# Designing a minibinder against an ABM domain-containing protein

Target, an ABM domain-containing protein: MPGAWPPRLFSAFMGAAALVLSGGNGMAAPVTEPIVRIAELDIVPAELDAYKALLREEIDASVRSEPGVLSLNAVSVKDNPAQIRILEVYADQAAYEAHLKTPHFLKYKNGTAGMVRSLKLIETDPILLRSKSAGR

Starting binder: MSLREEVKRIKKEVLKEKGWKEDDVLVNFFEVEDIEDKSDEEILEMAKKQLGGFEDYEEFVVVELGNRVLVFFKLK

Co-folded model of the target and the binder:
């Protein structure tokens, strides 16, 4: 088939999750650690307007409907608008994994395949996160 | 055919072959340097890293598209 190449098809099952029973520490409730990441994306320029529309929809739905999505702030680089930066804050790993399975995230991720030339997730240790709540 | 149209075609083929619904699948698409030198396991680990260490899947499929890959995760 013209333009097609052989698919790499294989299946790997994650092994059954081992039931991990706690080893008997004296237990305080665990303190959840927020996940703070910077996403750096390079978008196919011809797809930029369509990409931004999908991104706006996804961010708006995520922040509105997912308590574990604490903040999503996306910008483009002023001199290179196809370069997108997103500061992402999630309550914990479980919140992040739930986010990846939401219908609005799947619509975004699956719909933007082929629009994104590259994605880099940068794990961070926050110095300080603050925002002012006056007026949106 | 644009890259986006090729990705849509491949997605449709994978979903049909596996009997998967689109809403049960997470697709990751990225470039791989020296793709011929990479094992399927290496490509899987690259995909997981781009998804922040995502592990909540039961099955996966890798499809090459030039110097790029699609990794389809069947969600638990």
């Amino acid at each position: 088939m013209p333009g097609a190449w052989p698919p790499r098809l294989f299946s790997a099952f994650m092994g059954a999750a081992a039931l991990v029973l706690s080893g008997g520490n004296g237990m305080a409730a665990p303190v959840t650690e927020p996940i703070v990441r910077i996403a750096e994306l390079d978008i196919v320029p011809a797809e930029l307007d369509a990409y931004k529309a999908l991104l706006r929809e996804e961010i708006d739905a995520s922040v509105r409907s997912e308590p574990g999505v604490l903040s999503l702030n996306a910008v483009s680089v002023k001199d290179n608008p196809a370069q997108i930066r997103i500061l992402e804050v999630y309550a914990d790993q479980a919140a992040y994994e739930a986010h990846l399975k939401t219908p609005h995230f799947l619509k975004y991720k699956n719909g933007t395949a082929g629009m994104v030339r590259s994605l880099k997730l940068i794990e961070t240790d926050p110095i300080l996160l603050r925002s002012k709540s006056a007026g949106r | 055919m644009s890259l986006r149209e090729e990705v849509k075609r491949i997605k449709k083929e994978v979903l049909k072959e596996k009997g998967w619904k689109e809403d049960d699948v997470l697709v990751n698409f990225f470039e791989v340097e020296d793709i011929e030198d990479k094992s399927d396991e290496e490509i899987l680990e690259m995909a997981k890293k781009q998804l922040g260490g995502f592990e909540d899947y039961e099955e996966f499929v890798v499809v090459e598209l030039g110097n790029r890959v699609l990794v389809f995760f069947k969600l638990k």

All complexes here are computer models, and every binding outcome is predicted from them rather than measured.

## Design 1

The starting binder is the first template. Its mutations are V to K at position 27, N to D at 28 and V to N at 62. V27 contacts target N110, N28 hydrogen-bonds to K109, and V62 pairs with the backbone of L9.

The predicted outcome against the template is a large loss. D28 gains a salt bridge to K109, but the binder shifts, losing position 27's backbone hydrogen bond and position 62's contacts. One charge pair apparently cannot compensate.

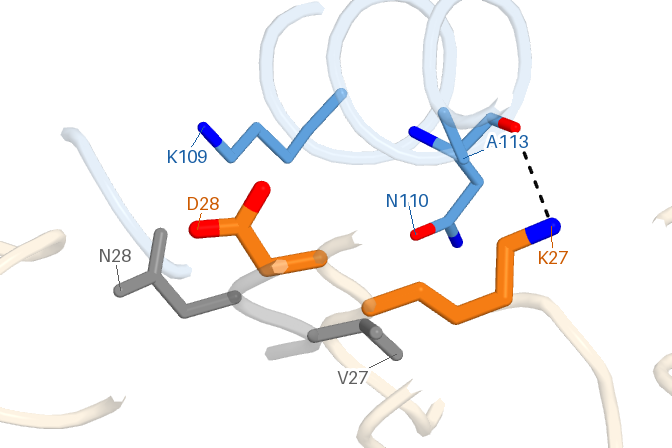
V to K at 27 and N to D at 28 near target K109, N110 and A113, with old side chains gray, new ones orange and target residues blue. Here and below, any dashes link polar atoms that lie close in one sampled model; the description keeps to bonds found in a majority of the models.

## Design 2

The binder changes R to W at position 9, G to Y at 53 and L to W at 75. R9 and G53 only graze the target, while L75 rests against target K101 and L106.

Modeling places this design below the template. All three aromatics find contacts, but W75 trades L106 for L100, and binder K76 loses its hydrogen bond to K101. The bulkier ring may fit poorly here.

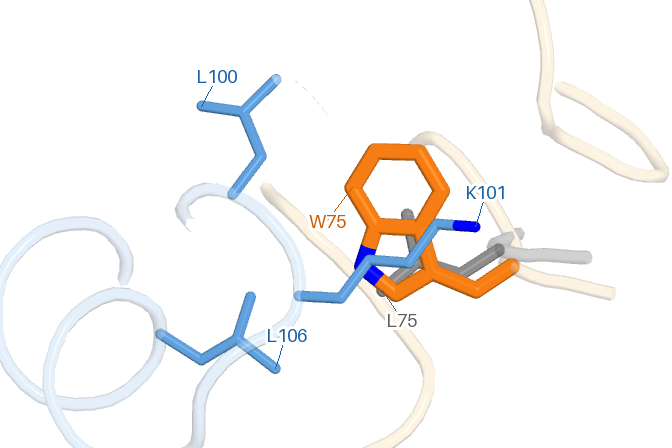
L to W at 75 beside target L100, K101 and L106.

## Design 3

The mutations are Q to N at position 50, E to L at 59 and F to L at 60. Q50 brushes target L119 and L121, E59 hydrogen-bonds to S11, and F60 lies against F10 and A12.

My read of the prediction is probably a large loss in affinity. No reliable complex emerges, so the cause cannot be traced.

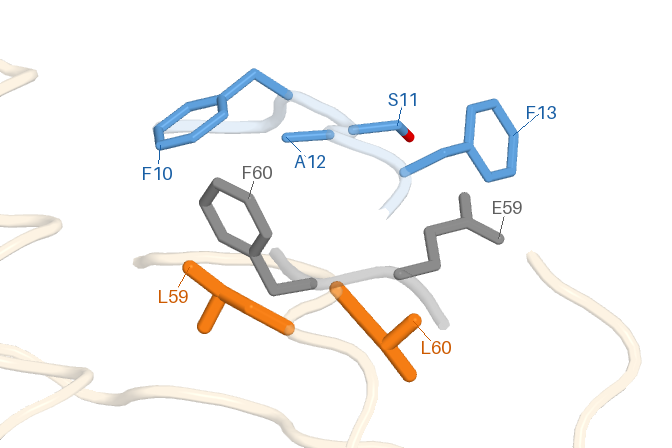
E to L at 59 and F to L at 60, overlaid on the template's pose near target F10, S11, A12 and F13.

## Design 4

This design changes D to E at position 40, Y to I at 57 and F to Y at 60. D40 forms a salt bridge with target R8, Y57 touches M14, and F60 touches F10 and A12.

The combination is predicted to be unfavorable. Y60 adds backbone hydrogen bonds to S11 and A12, but E40 loses the salt bridge. Extra bonds to the target's N-terminal segment do not guarantee improvement.

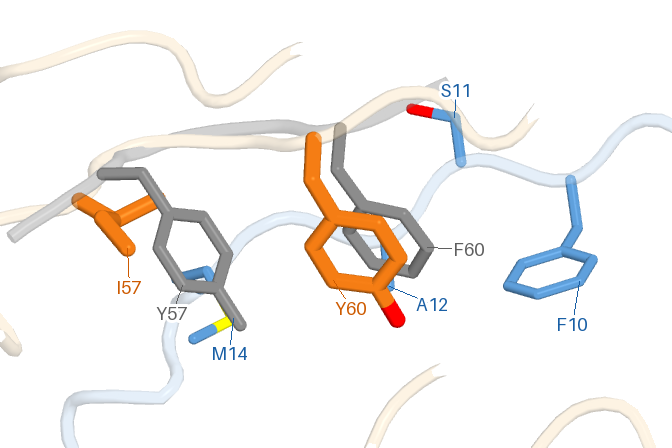
F to Y at 60 and Y to I at 57 with target F10, S11, A12 and M14.

## Design 5

The mutations are E to T at position 22, Q to L at 50 and G to L at 66. E22 skims target N110, Q50 skims L119 and L121, and G66 has no lasting contact.

This binder is expected to bind about as avidly as the template. L50 settles against L119, a natural hydrophobic pairing that brings no evident net benefit.

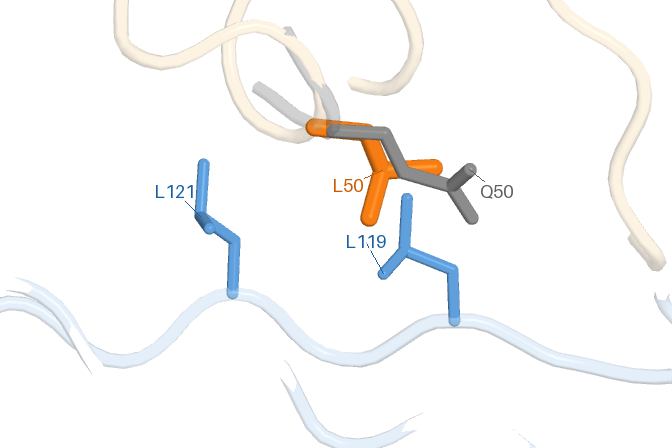
Q to L at 50 near target L119 and L121.

## Design 6

The only mutation is M to Q at position 1, a binder residue without a stable target contact.

Against the template, the computed outcome is a wash. Q1 also stays clear of the target. Binder R68 gains a hydrogen bond to the backbone of target R117 while other contacts fade, so such distant changes can occur without consequence.

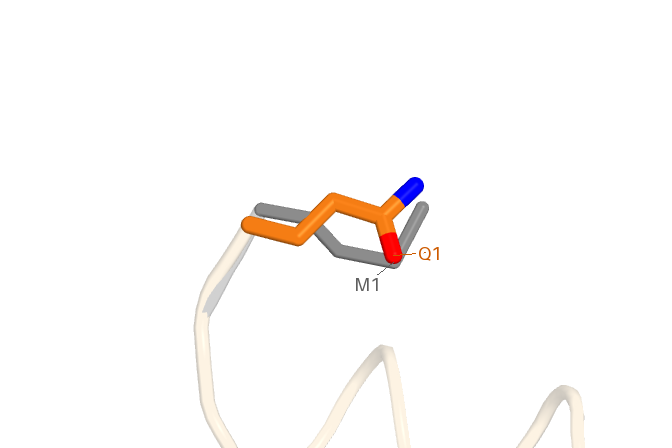
M to Q at 1, with no target residue close enough to draw.

## Design 7

The binder's second strand changes E to I at position 58. E58 only lightly touches target A12 and F13.

The prediction puts this mutation far below the template, with no dependable binding pose. Such faint contacts do not explain the loss; the glutamate may instead support the binder's own structure.

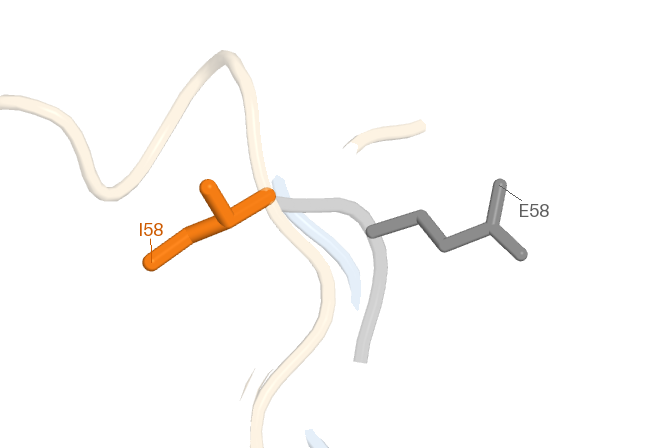
E to I at 58, overlaid on the template's pose, with no target residue close enough to draw.

## Design 8

The mutations are E to Q at position 6, L to M at 26 and L to V at 75. E6 has no steady partner. L26 nestles against target F105, L106 and K109, and L75 against K101 and L106.

I read the prediction as a probable steep drop in affinity. The model finds no convincing complex. Both leucines meet target L106, so reshaping them together may spoil a shared hydrophobic patch.

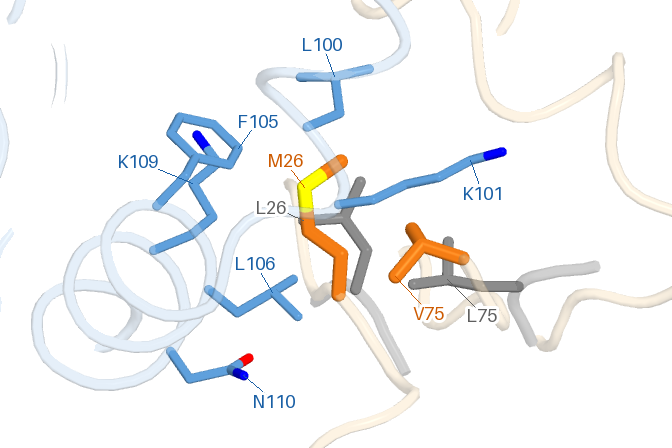
L to M at 26 and L to V at 75 near target K101, F105, L106 and K109.

## Design 9

This design changes M to Q at position 1, N to V at 28 and E to P at 64. M1 has no stable contact, N28 hydrogen-bonds to target K109, and E64 forms a salt bridge with R8.

The set is predicted to be favorable and becomes the template. Both polar interactions disappear, while binder R68 now packs against target R117 and hydrogen-bonds to its backbone. Q1 alone made no difference, which points toward the other two mutations. Valine suits a strand, and proline may discourage pairing with the target's N-terminal segment, but neither is tested alone.

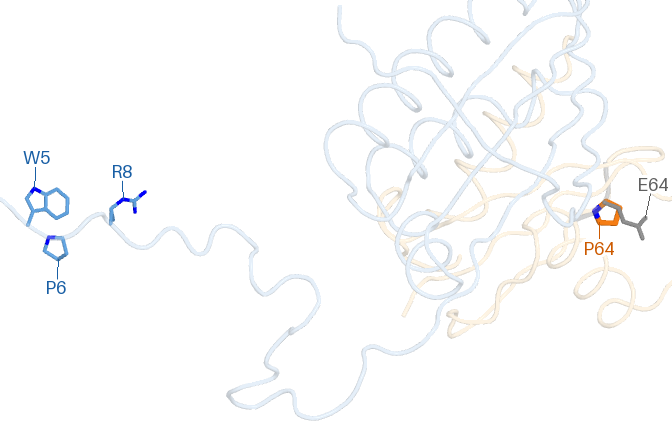
E to P at 64 near target W5, P6 and R8.

## Design 10

The mutation is K to Q at position 11, in the binder's first helix. K11 just reaches target N110.

The predicted outcome is a gain, and this design becomes the template. Q11 hydrogen-bonds to the backbone of N110. Its shorter, neutral amide probably suits that spot better than a long, charged lysine.

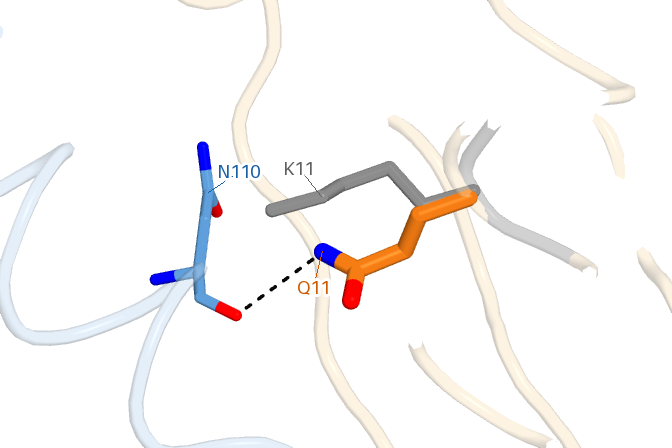
K to Q at 11 beside target N110, with the old binder overlaid on the new pose.

## Design 11

The mutations are V to Q at position 7, E to M at 17 and K to I at 18. In the template, V7 sits against target A113 and G114, E17 grazes W5, and K18 has no lasting contact.

Modeling ranks this design well below the template. Q7 adds a hydrogen bond to the backbone of G114, but the binder shifts and Q11 loses its bond to N110. A longer side chain against these small residues may displace the helix.

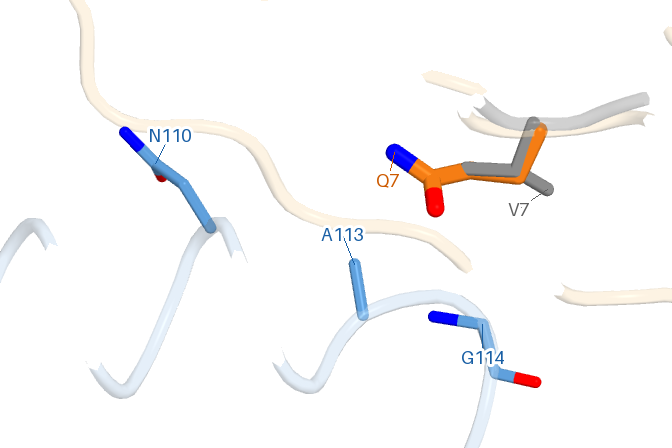
V to Q at 7 near target N110, A113 and G114, with the old binder overlaid on the new pose.

## Design 12

The binder changes E to L at position 17, where the glutamate brushes target W5.

My reading of the model is probably no real difference in affinity. L17 packs against F10, but hydrophobic contact with this N-terminal segment seems to add little.

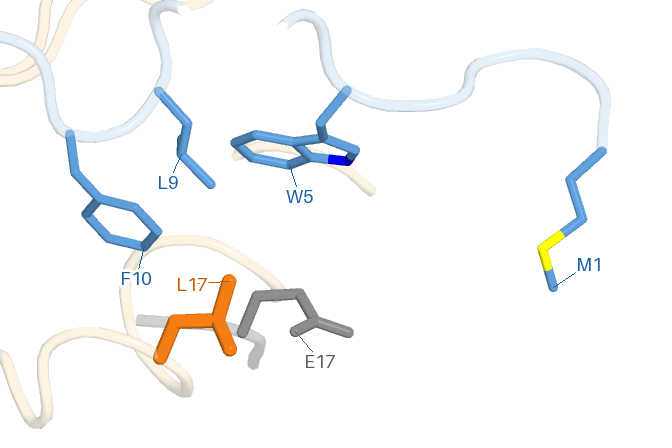
E to L at 17 near target M1, W5, L9 and F10.

## Design 13

The mutations are E to R at position 17, L to A at 26 and Q to I at 50. E17 and Q50 make only glancing contacts, whereas L26 packs against target F105, L106 and K109.

The prediction is strongly unfavorable. I50 reaches L119 and R17 has no steady partner, while A26 barely reaches L106 and N110. Positions 17 and 50 have tolerated other changes, so the lost leucine packing is the likeliest cause.

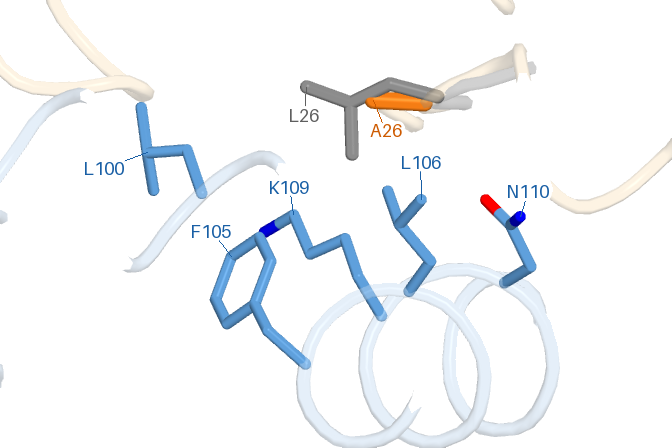
L to A at 26 near target F105, L106, K109 and N110.

## Design 14

This design changes G to P at position 52, D to E at 56 and L to P at 75. The G52 backbone hydrogen-bonds to target R37, D56 forms a salt bridge with K101, and L75 touches K101 and L106.

This binder is expected to bind far less avidly than the template, and no trustworthy pose appears. Proline restricts the backbone and lacks an amide hydrogen, so it could distort either the loop at 52 or the strand at 75.

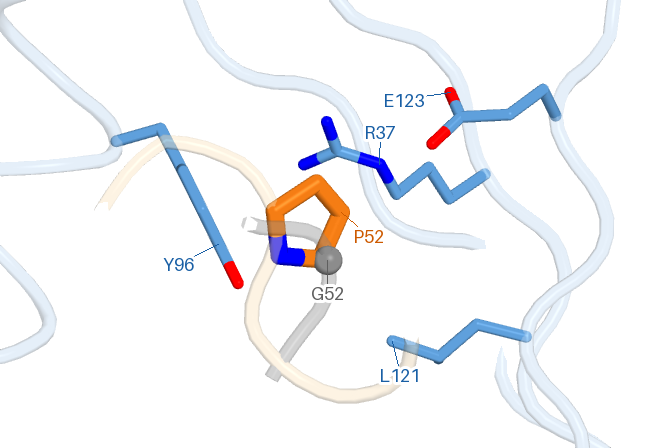
G to P at 52 near target R37, Y96, L121 and E123.

## Design 15

The mutations are K to E at position 8, V to A at 61 and N to D at 67. None of these template residues holds a steady target contact.

The computed outcome is a gain, making this the template. The new residues also lack stable contacts, but the binder shifts and its R4 packs against target G114. The added negative charge may help near a site rich in lysine and arginine, though the contacts leave the gain largely unexplained.

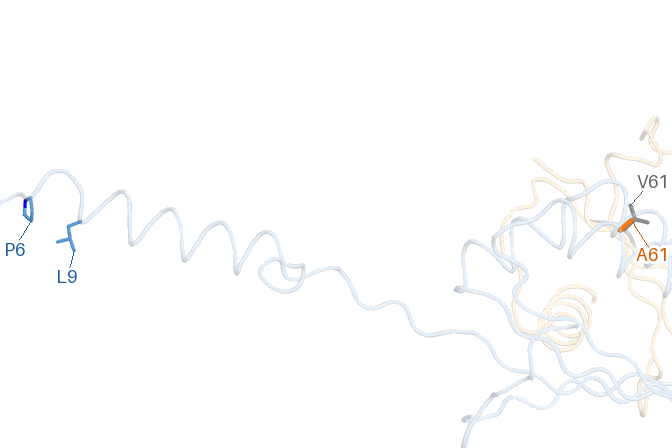
V to A at 61 near target P6 and L9.

## Design 16

The binder changes V to M at position 7, D to I at 23 and L to W at 26. V7 touches target A113 and G114, D23 skims L106, and L26 meets F105, L106 and K109.

The prediction falls far below the template, without a credible complex. Larger side chains at 7 and 26 may overfill two closely fitted spots.

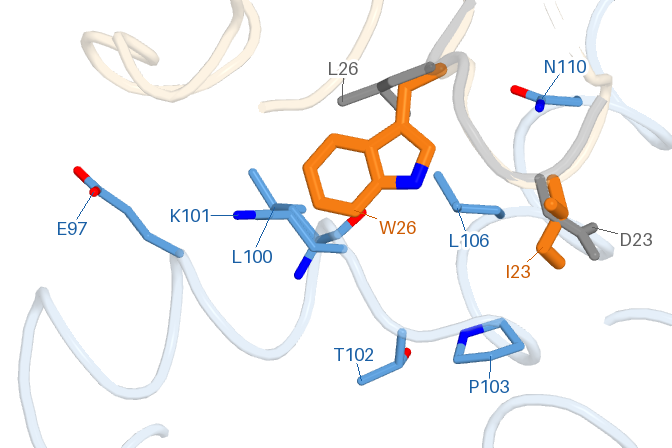
L to W at 26 and D to I at 23, overlaid on the template's pose near target P103, L106 and N110.

## Design 17

The mutation is Q to H at position 50, where the glutamine lightly touches target L119 and L121.

I take the prediction to mean probably no real change in affinity. H50 packs against L119, as leucine did, again without benefit. This looks like a peripheral contact.

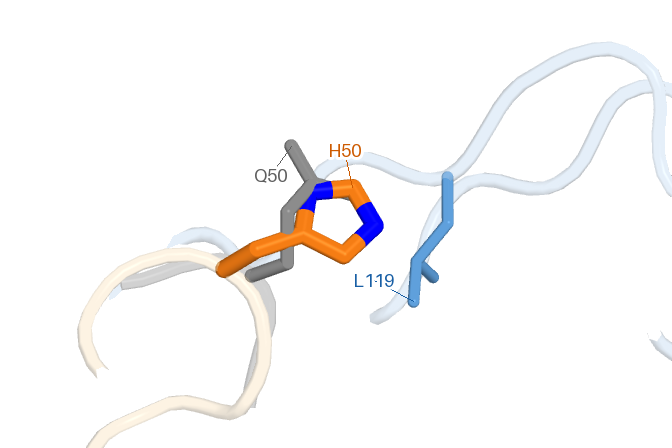
Q to H at 50 beside target L119.

## Design 18

The mutations are R to H at position 4, V to L at 7 and L to V at 75. R4 forms a salt bridge with target E47 and touches G114 and M115. V7 meets A113 and G114, and L75 meets K101 and L106.

The model finds this set strongly unfavorable. The binder shifts, and although L7 keeps its partners, H4 retains only M115 and V75 only K101. The shorter side chains probably cannot reach E47 and L106.

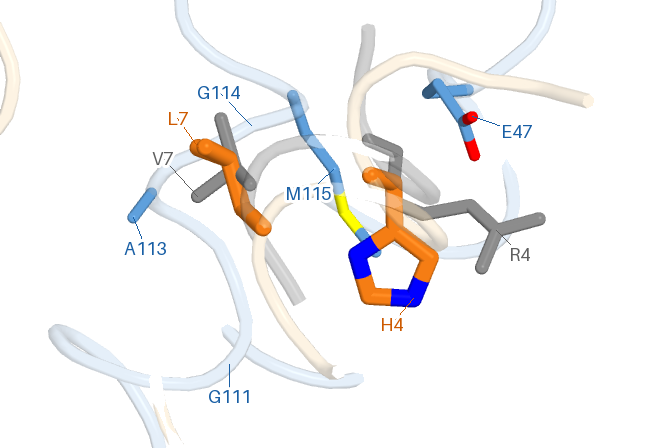
R to H at 4 and V to L at 7 near target E47, A113, G114 and M115.

## What this target wants

Design 15 is the best overall, with a confidently modeled interface and far better predicted binding than the start. It carries the mutations of designs 9, 10 and 15.

Final binder: QSLREEVERIQKEVLKEKGWKEDDVLVVFFEVEDIEDKSDEEILEMAKKQLGGFEDYEEFAVVPLGDRVLVFFKLK

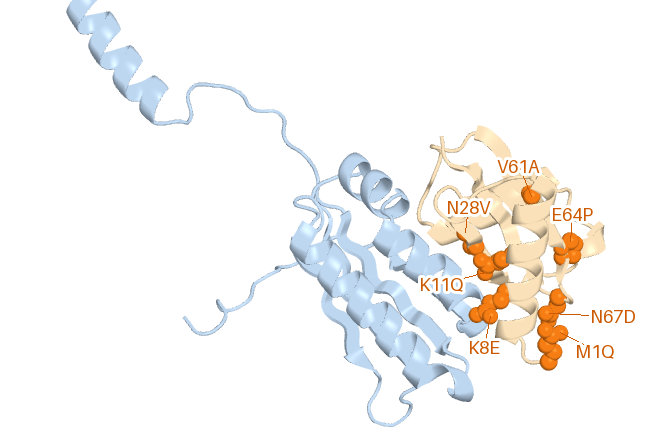
The final complex, with the target pale blue, the binder pale orange and side chains that differ from the start as orange spheres.

The predictions favor leucines at binder positions 26 and 75, flanking target L106. In the first helix, they favor a long, positive R4 for target E47, a compact V7 against A113 and G114, and a neutral Q11 bonding to the N110 backbone. Of these, only Q11 is tested alone.

The best design also keeps backbone hydrogen bonds from binder V25 and V27 to target N110, from L51 to Y96 and from G52 to R37. Aromatic F29 and F54 cover target A113 and L100, acidic D56 pairs with K101, and R68 contacts R117.

The predictions argue against reshaping either leucine, enlarging V7, shortening R4, placing proline at 52 or 75, or replacing E58 with isoleucine. They give no reward for extra packing on target L119 or the N-terminal segment, where the final binder keeps no steady contact.